Designing a minibinder against a bacterial STAS/SEC14 domain-containing protein

The binder covered a largely helical surface of its target, a bacterial STAS/SEC14 domain-containing protein. Phenylalanine, proline, leucine and methionine side chains lay exposed there, along with glutamines and positively charged arginines and lysines.

Target sequence: MMKEELVRIDKSKNRIYLYLEGFMDVDRARKLHDAYKEAISQCTPGFTVVTFAEDYKPGTPEVQELLRKMAKMAEHAGCRKVARVVGKTPLGGMQINRIVKSQATYPSRHFATAEEADAYLDSGEDE

Starting binder sequence: SEDELLAEVNRLFAEFKRKLKEKKAANKAAKGSKGYEKVKSEIKDEEDLIKVVKGFLKKAGKKQAAGIPLTKEESDVALEALIMYKSLLLEMQ

The two are predicted to dock like this:
Amino acid sequence: MMKEELVRIDKSKNRIYLYLEGFMDVDRARKLHDAYKEAISQCTPGFTVVTFAEDYKPGTPEVQELLRKMAKMAEHAGCRKVARVVGKTPLGGMQINRIVKSQATYPSRHFATAEEADAYLDSGEDE
Amino acid sequence: SEDELLAEVNRLFAEFKRKLKEKKAANKAAKGSKGYEKVKSEIKDEEDLIKVVKGFLKKAGKKQAAGIPLTKEESDVALEALIMYKSLLLEMQ
């Protein structure tokens, strides 16, 4: 079994790194949700998030509900903005974007690489 | 089967387009309401989604008519569209 981080924290940047994968089942989505909740508790208001969604594919309604809860948690905890690393297949990223826009007001943008995502969050830009 | 998957995606796609047309008309009639701009942004995103899936279905339909099977990647896109539209239609009920 390949070990894979669900969530990583860089406390010096007040930043959370989320890792999404392909066709995620409900159990994986629940573990991700719980790990994100814990990570948020270790950050302070104004935290930023990098979401890795390079090969994330659209989730079922149950998975989507967990992602909605995650967006709500981030909004309520004072998330400043999110950078999403996306791949070439557009439907998964479009689903996440729709979910976040329905639940939260913080800006989120899409990037091809982790380096671009970190740079966006480091720059202090509002968009 | 591949044919059954494509038929179901095409059916859901057509139903979603009808629902979106209704949503768009309702939002236009509610111009000035508190939710107007949010729903307008949702509609724009949903129209962009239609464009992506429309292109895929046109290509897949040509392959189907020619008796050419879909690739693995194309079959995955069909499954993605199926999941996406089933969910969207449930939300619009």

The 93-residue binder met this surface mainly through helices 2 and 3. Helix 2 ran along target P90, L91, M94, R98 and K101, while helix 3 reached target F23, K57, P58, Q64, R68, Q95 and R98. All structures and binding outcomes here were predicted, and none was measured. At each step, a script made changes to the baseline, meaning the best design so far, and the variant was compared with it.

Step 1. The changes were L49S in helix 2, with L79M and E80W in helix 3. L49 had rested on target M94, L79 on target F23, and E80 on target F23, K57 and P58. The variant ranked far lower and was dropped. It could not be placed reliably on the target. Serine may have removed nonpolar cover from M94, or tryptophan may have crowded its neighbours, but the effects could not be separated.

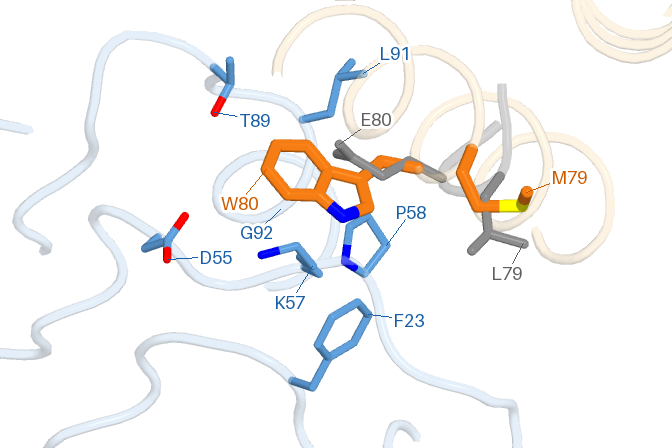
E80W and L79M are shown near target F23, K57, P58 and L91, with old side chains gray, new ones orange and target residues blue. Throughout, dashed lines are the polar contacts of just the one model drawn; a bond that most other predictions lack is treated as absent in the text.

Step 2. D45S, E80T and L90Q came together. D45 had formed a salt bridge with target K101, E80 had lain against target F23, K57 and P58, and L90 had no stable partner. Predicted binding was greatly reduced, so the baseline stayed. No convincing complex emerged. Serine cannot supply a negative charge, and the short, branched threonine may have lacked the reach of glutamate.

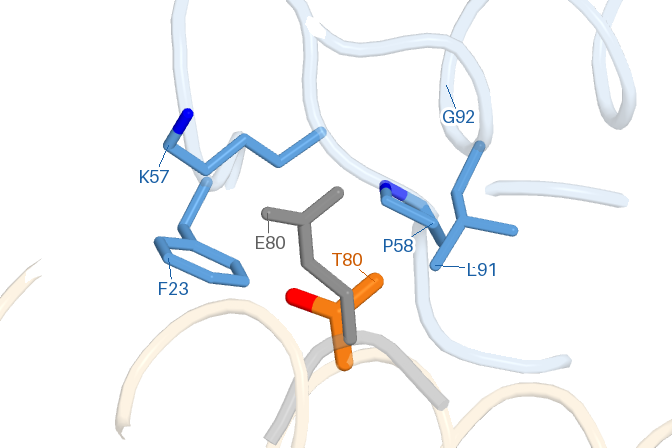
E80T is overlaid on the baseline pose beside target F23, K57 and P58.

Step 3. This step combined E46S, E80Q and L90F. E46 had paired with the charge of target R98, E80 had touched target F23, K57 and P58, and L90 had made no lasting contact. The predicted effect was negative, and the changes were discarded. S46 only grazed R98. Q80 kept K57 and P58, but it lost target F23, as did binder L79 and I83. A new hydrogen bond from binder D45 to target N97 apparently did not make up for these losses.

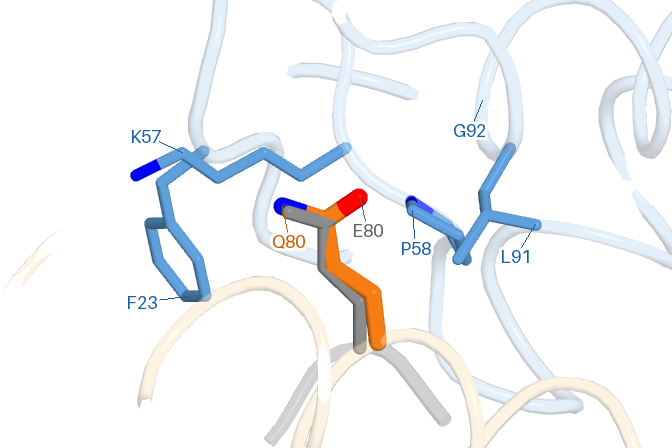
E80Q is shown with target F23, K57, P58 and L91.

Step 4. K38R and S41V in helix 2 accompanied L88K in helix 3. K38 had no regular partner, S41 had hydrogen-bonded to target K101, and L88 had leaned on target R98. This design was predicted to bind far more weakly and was set aside. Its position on the target was uncertain. Repulsion between the new lysine and R98 was one plausible cause, and loss of the serine hydroxyl was another.

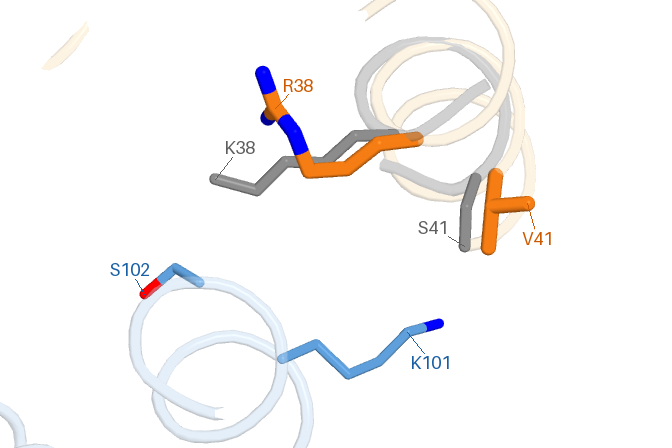
S41V and K38R are overlaid on the baseline pose near target K101 and S102.

Step 5. The changes were V52Y, V77I and E80Q. V52 in helix 2 had sat against target P90, L91 and M94. In helix 3, V77 had brushed target L91, and E80 had met target F23, K57 and P58. The variant ranked higher and became the baseline. Y52 covered P90 and L91, I77 reached target T89, and Q80 added L91 to the contacts of the old glutamate. Fuller packing around target T89 to L91 probably helped. No single change could be credited, and E80Q had also belonged to the lower-ranked variant of step 3.

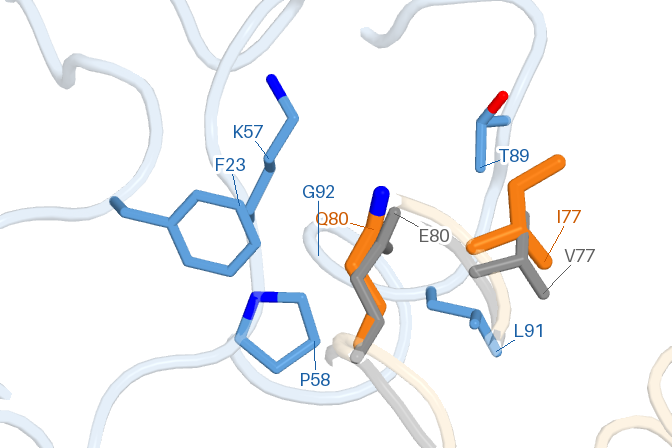
E80Q and V77I are shown with target F23, K57, P58, T89 and L91.

Step 6. V53Q replaced a helix 2 valine that had only skimmed target L91. The predicted effect was strongly negative, and valine stayed. Q53 touched L91 just as lightly, but binder Q80 lost L91 and binder M84 lost target P58, although binder E91 gained a salt bridge with target R68. The longer, polar side chain may have disturbed how the binder's helices sat together, shifting contacts some distance away.

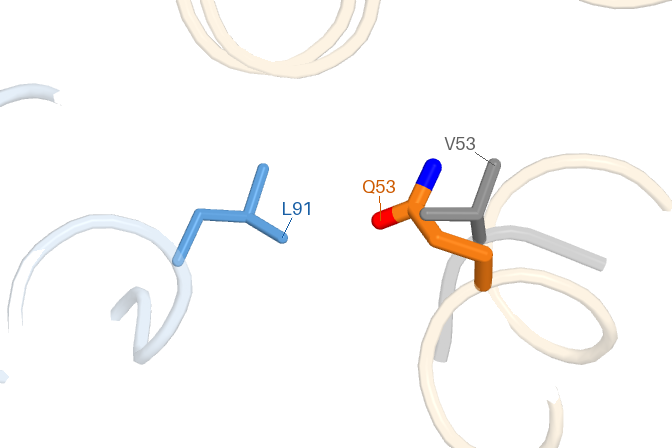
V53Q is shown beside target L91.

Step 7. K38F, Y52H and A81G were tried together. K38 had lightly touched target K101 and S102, Y52 had covered target P90 and L91, and A81 had just reached L91. The design ranked far lower and was not kept. F38 settled against S102 and G81 remained marginal, while H52 held only P90. Binder I77 and Q80 also lost target T89 and L91, respectively. The smaller ring may have loosened this patch, and glycine may have destabilized helix 3.

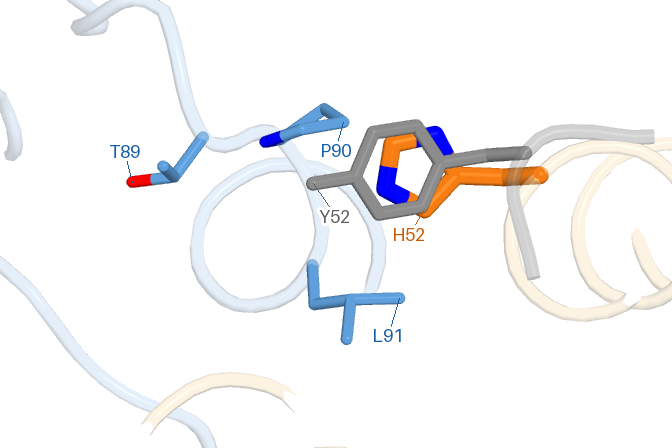
Y52H is shown with target T89, P90 and L91.

Step 8. E91Y altered a glutamate near the end of helix 3 that had formed a salt bridge with target R98. Predicted binding was reduced, and the baseline stood. Y91 lay against target R68 and hydrogen-bonded to it. These neutral contacts seemed to be worth less than the charge pair they replaced on this arginine-bearing surface.

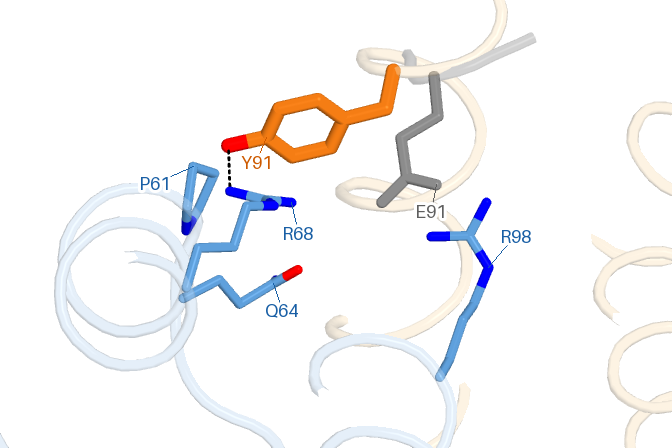
E91Y is shown with target P61, Q64, R68 and R98.

Step 9. S41E exchanged the helix 2 serine that had hydrogen-bonded to target K101. Predicted binding was essentially unchanged, so serine was retained. E41 lay along K101 and formed a salt bridge with it. Because binder D45 already paired with that lysine, a second acid may have added too little to repay the cost of ordering a flexible side chain.

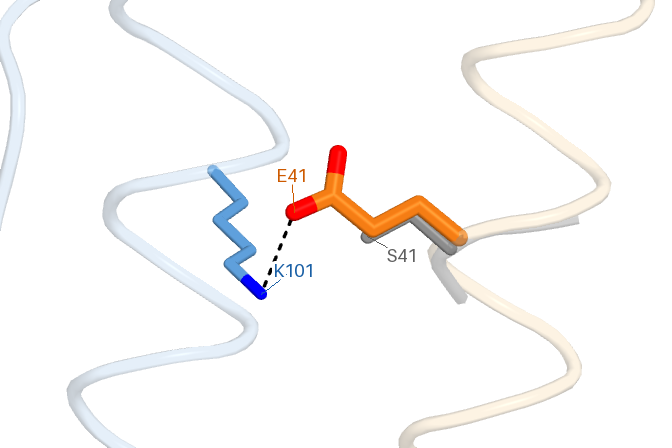
S41E is shown beside target K101.

Step 10. Helix 3 received E73D, I83V and E91Q. E73 had grazed target T89, I83 had rested on target F23 and P58, and E91 had paired with target R98. The variant was predicted to bind more weakly and was dropped. D73 had no stable contact, V83 kept only P58, and Q91 hydrogen-bonded to target Q64 and R98. Either the shorter reach toward F23 or the missing charge could have accounted for the decline.

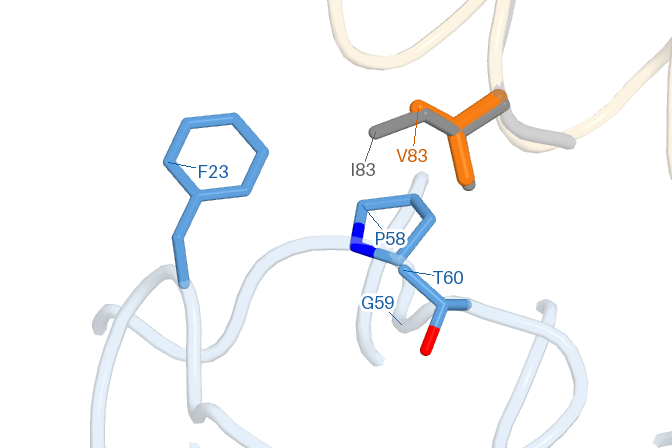
I83V is shown with target F23, P58, G59 and T60.

Step 11. This step joined S41W, Y52M and I77T. The old residues had provided, in that order, a hydrogen bond to target K101, cover for target P90 and L91, and packing against target T89. Predicted binding was sharply reduced, leaving the baseline in place. W41 leaned on K101, M52 touched target P90, L91 and M94, and T77 merely brushed L91. Binder D45 switched its salt bridge from K101 to target R98. Since methionine preserved the contacts at its position, the disturbance at K101 or the loss of T89 may have mattered, though the missing aromatic ring could not be ruled out.

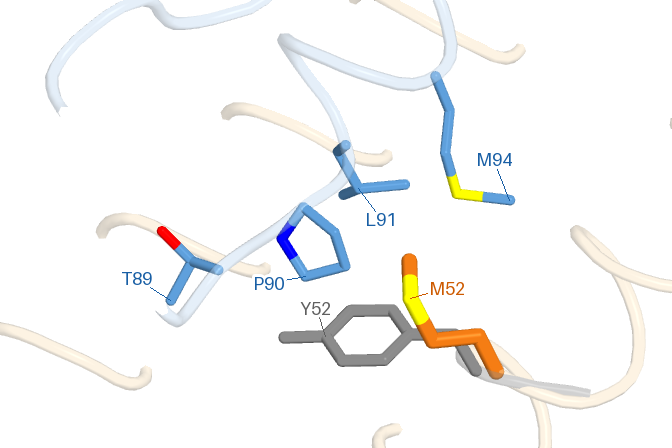
Y52M is shown with target T89, P90, L91 and M94.

Step 12. Y85L replaced a helix 3 tyrosine that had no persistent contact with the target. The predicted effect was positive, and the change entered the baseline. L85 had no such contact either, so the interface did not explain the result. Leucine favors helices and may have suited the binder's own fold.

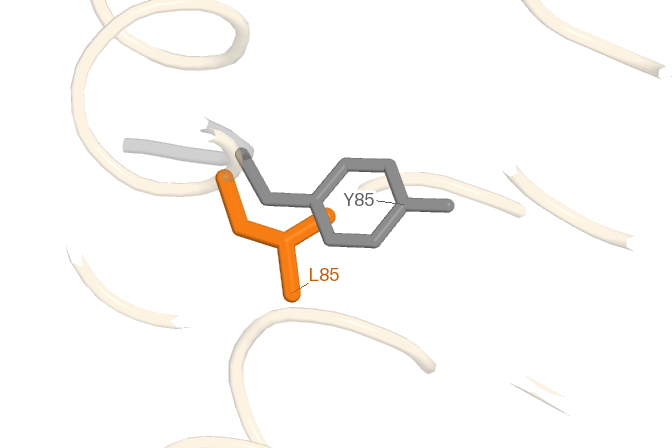
Y85L is shown with no target residue near enough to draw.

Step 13. Helix 2 received S41A, D48N and L49R. S41 had hydrogen-bonded to target K101, while D48 had skimmed target M94 and L49 had pressed against it. The design ranked far lower and was discarded. No dependable binding arrangement was found. Arginine would have put a positive charge beside nonpolar M94 and near target R98. Step 1 had also removed L49 with a similar result, although both variants carried other changes.

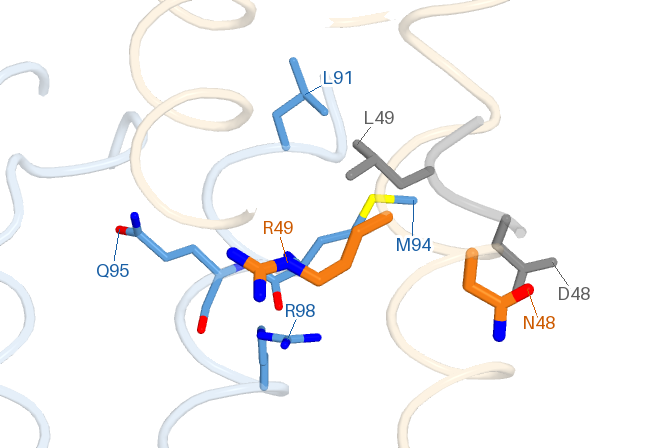
L49R and D48N are overlaid on the baseline pose near target L91, M94, Q95 and R98.

Step 14. E73H changed a residue early in helix 3 that had made glancing contact with target T89. The variant ranked about level with the baseline and was not adopted. H73 touched T89 just as faintly, which suggested that neither side chain contributed much at this edge of the interface.

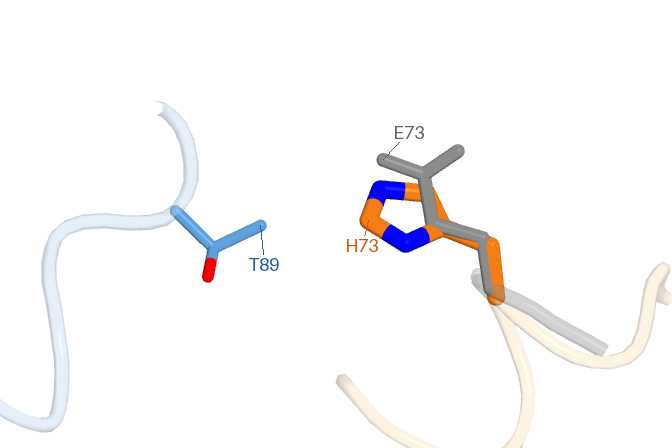
E73H is shown beside target T89.

Step 15. The changes were D45N, V53T and L90F. D45 had paired with target K101, V53 had just reached target L91, and L90 had no consistent partner. The variant was predicted to bind much more weakly and was set aside. N45 only brushed target N97 and K101, binder S41 lost its hydrogen bond to K101, and neither T53 nor F90 held a contact. Removing the charge probably loosened the hold on K101, while a polar residue at binder position 53 may have added a penalty, as in step 6.

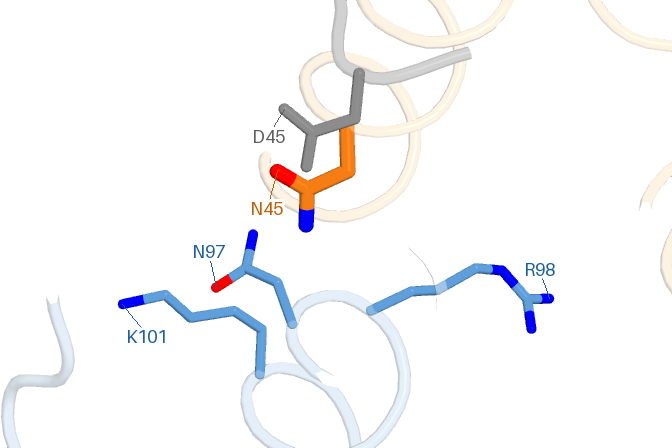
D45N is shown with target N97, R98 and K101.

Step 16. E91A shortened the binder glutamate that had formed a salt bridge with target R98. The design ranked lower, so glutamate remained. A91 scarcely reached R98. Tyrosine, glutamine and alanine had now all appeared here in lower-ranked designs, the first and last as single changes, pointing to the negative charge as the useful property.

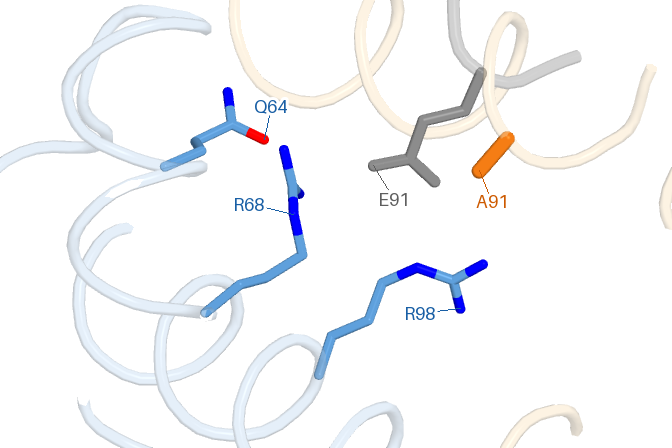
E91A is shown with target Q64, R68 and R98.

Step 17. M84F replaced a helix 3 methionine that had nestled against target P58, M94 and Q95. The variant was predicted to bind more tightly and became the baseline. F84 kept those partners and added target L91. The larger, more rigid ring probably filled this mostly nonpolar space more completely.

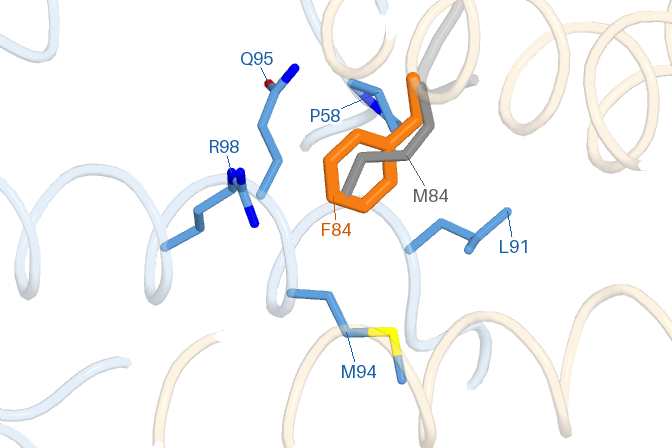
M84F is shown with target P58, L91, M94, Q95 and R98.

Step 18. E2Q, R11K and F13H all fell in helix 1, at positions with no sustained target contact. Predicted binding was about unchanged, and the baseline was kept. The new residues also stayed clear of the target, which likely explained their small effect.

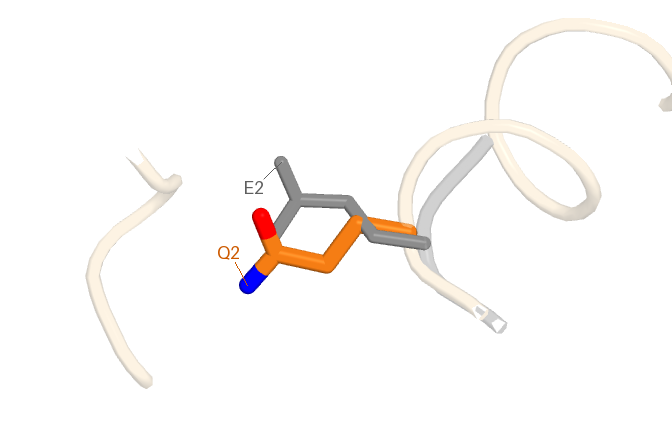
E2Q is shown with no target residue close enough to include.

The best design overall came from step 17 and carried V52Y, V77I, E80Q, M84F and Y85L. It ranked far higher than the starting binder, and its interface was predicted with confidence.

Final binder sequence: SEDELLAEVNRLFAEFKRKLKEKKAANKAAKGSKGYEKVKSEIKDEEDLIKYVKGFLKKAGKKQAAGIPLTKEESDIALQALIFLKSLLLEMQ

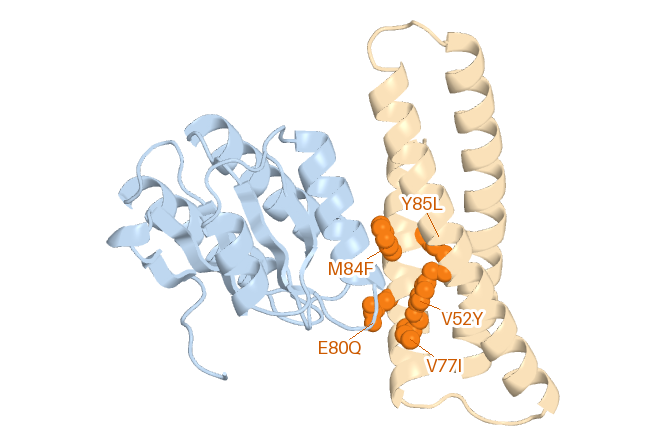
The whole final complex is shown with the target pale blue, the binder pale orange and the side chains that differ from the start as orange spheres.

The predictions favored a well-filled, largely nonpolar center. At binder position 84, phenylalanine did better than methionine, spanning target P58, L91, M94 and Q95. Around it, binder L49 covered target M94, and binder L79 and I83 covered target F23. Aromatic Y52, branched I77 and neutral Q80 were favored as a group around target T89, P90 and L91. Away from the interface, leucine was preferred to tyrosine at binder position 85.

Beside that center, the predictions favored acids facing the target's basic residues: binder D45 with target K101, E46 with target R98, and E91 with target R98 and, in the final model, R68. Only for E91 did single changes isolate the benefit. Binder S41 and S87 supplied hydrogen bonds to target K101 and Q64, respectively, and glutamate served about as well at position 41. The clearest things to avoid were a neutral residue at binder position 91 and glutamine in place of V53. With less certainty, because the changes came in groups, the predictions also disfavored polar replacements for binder L49, removal of the acids at positions 45 and 46, smaller side chains at positions 77 and 83, and new positive charges near target R98.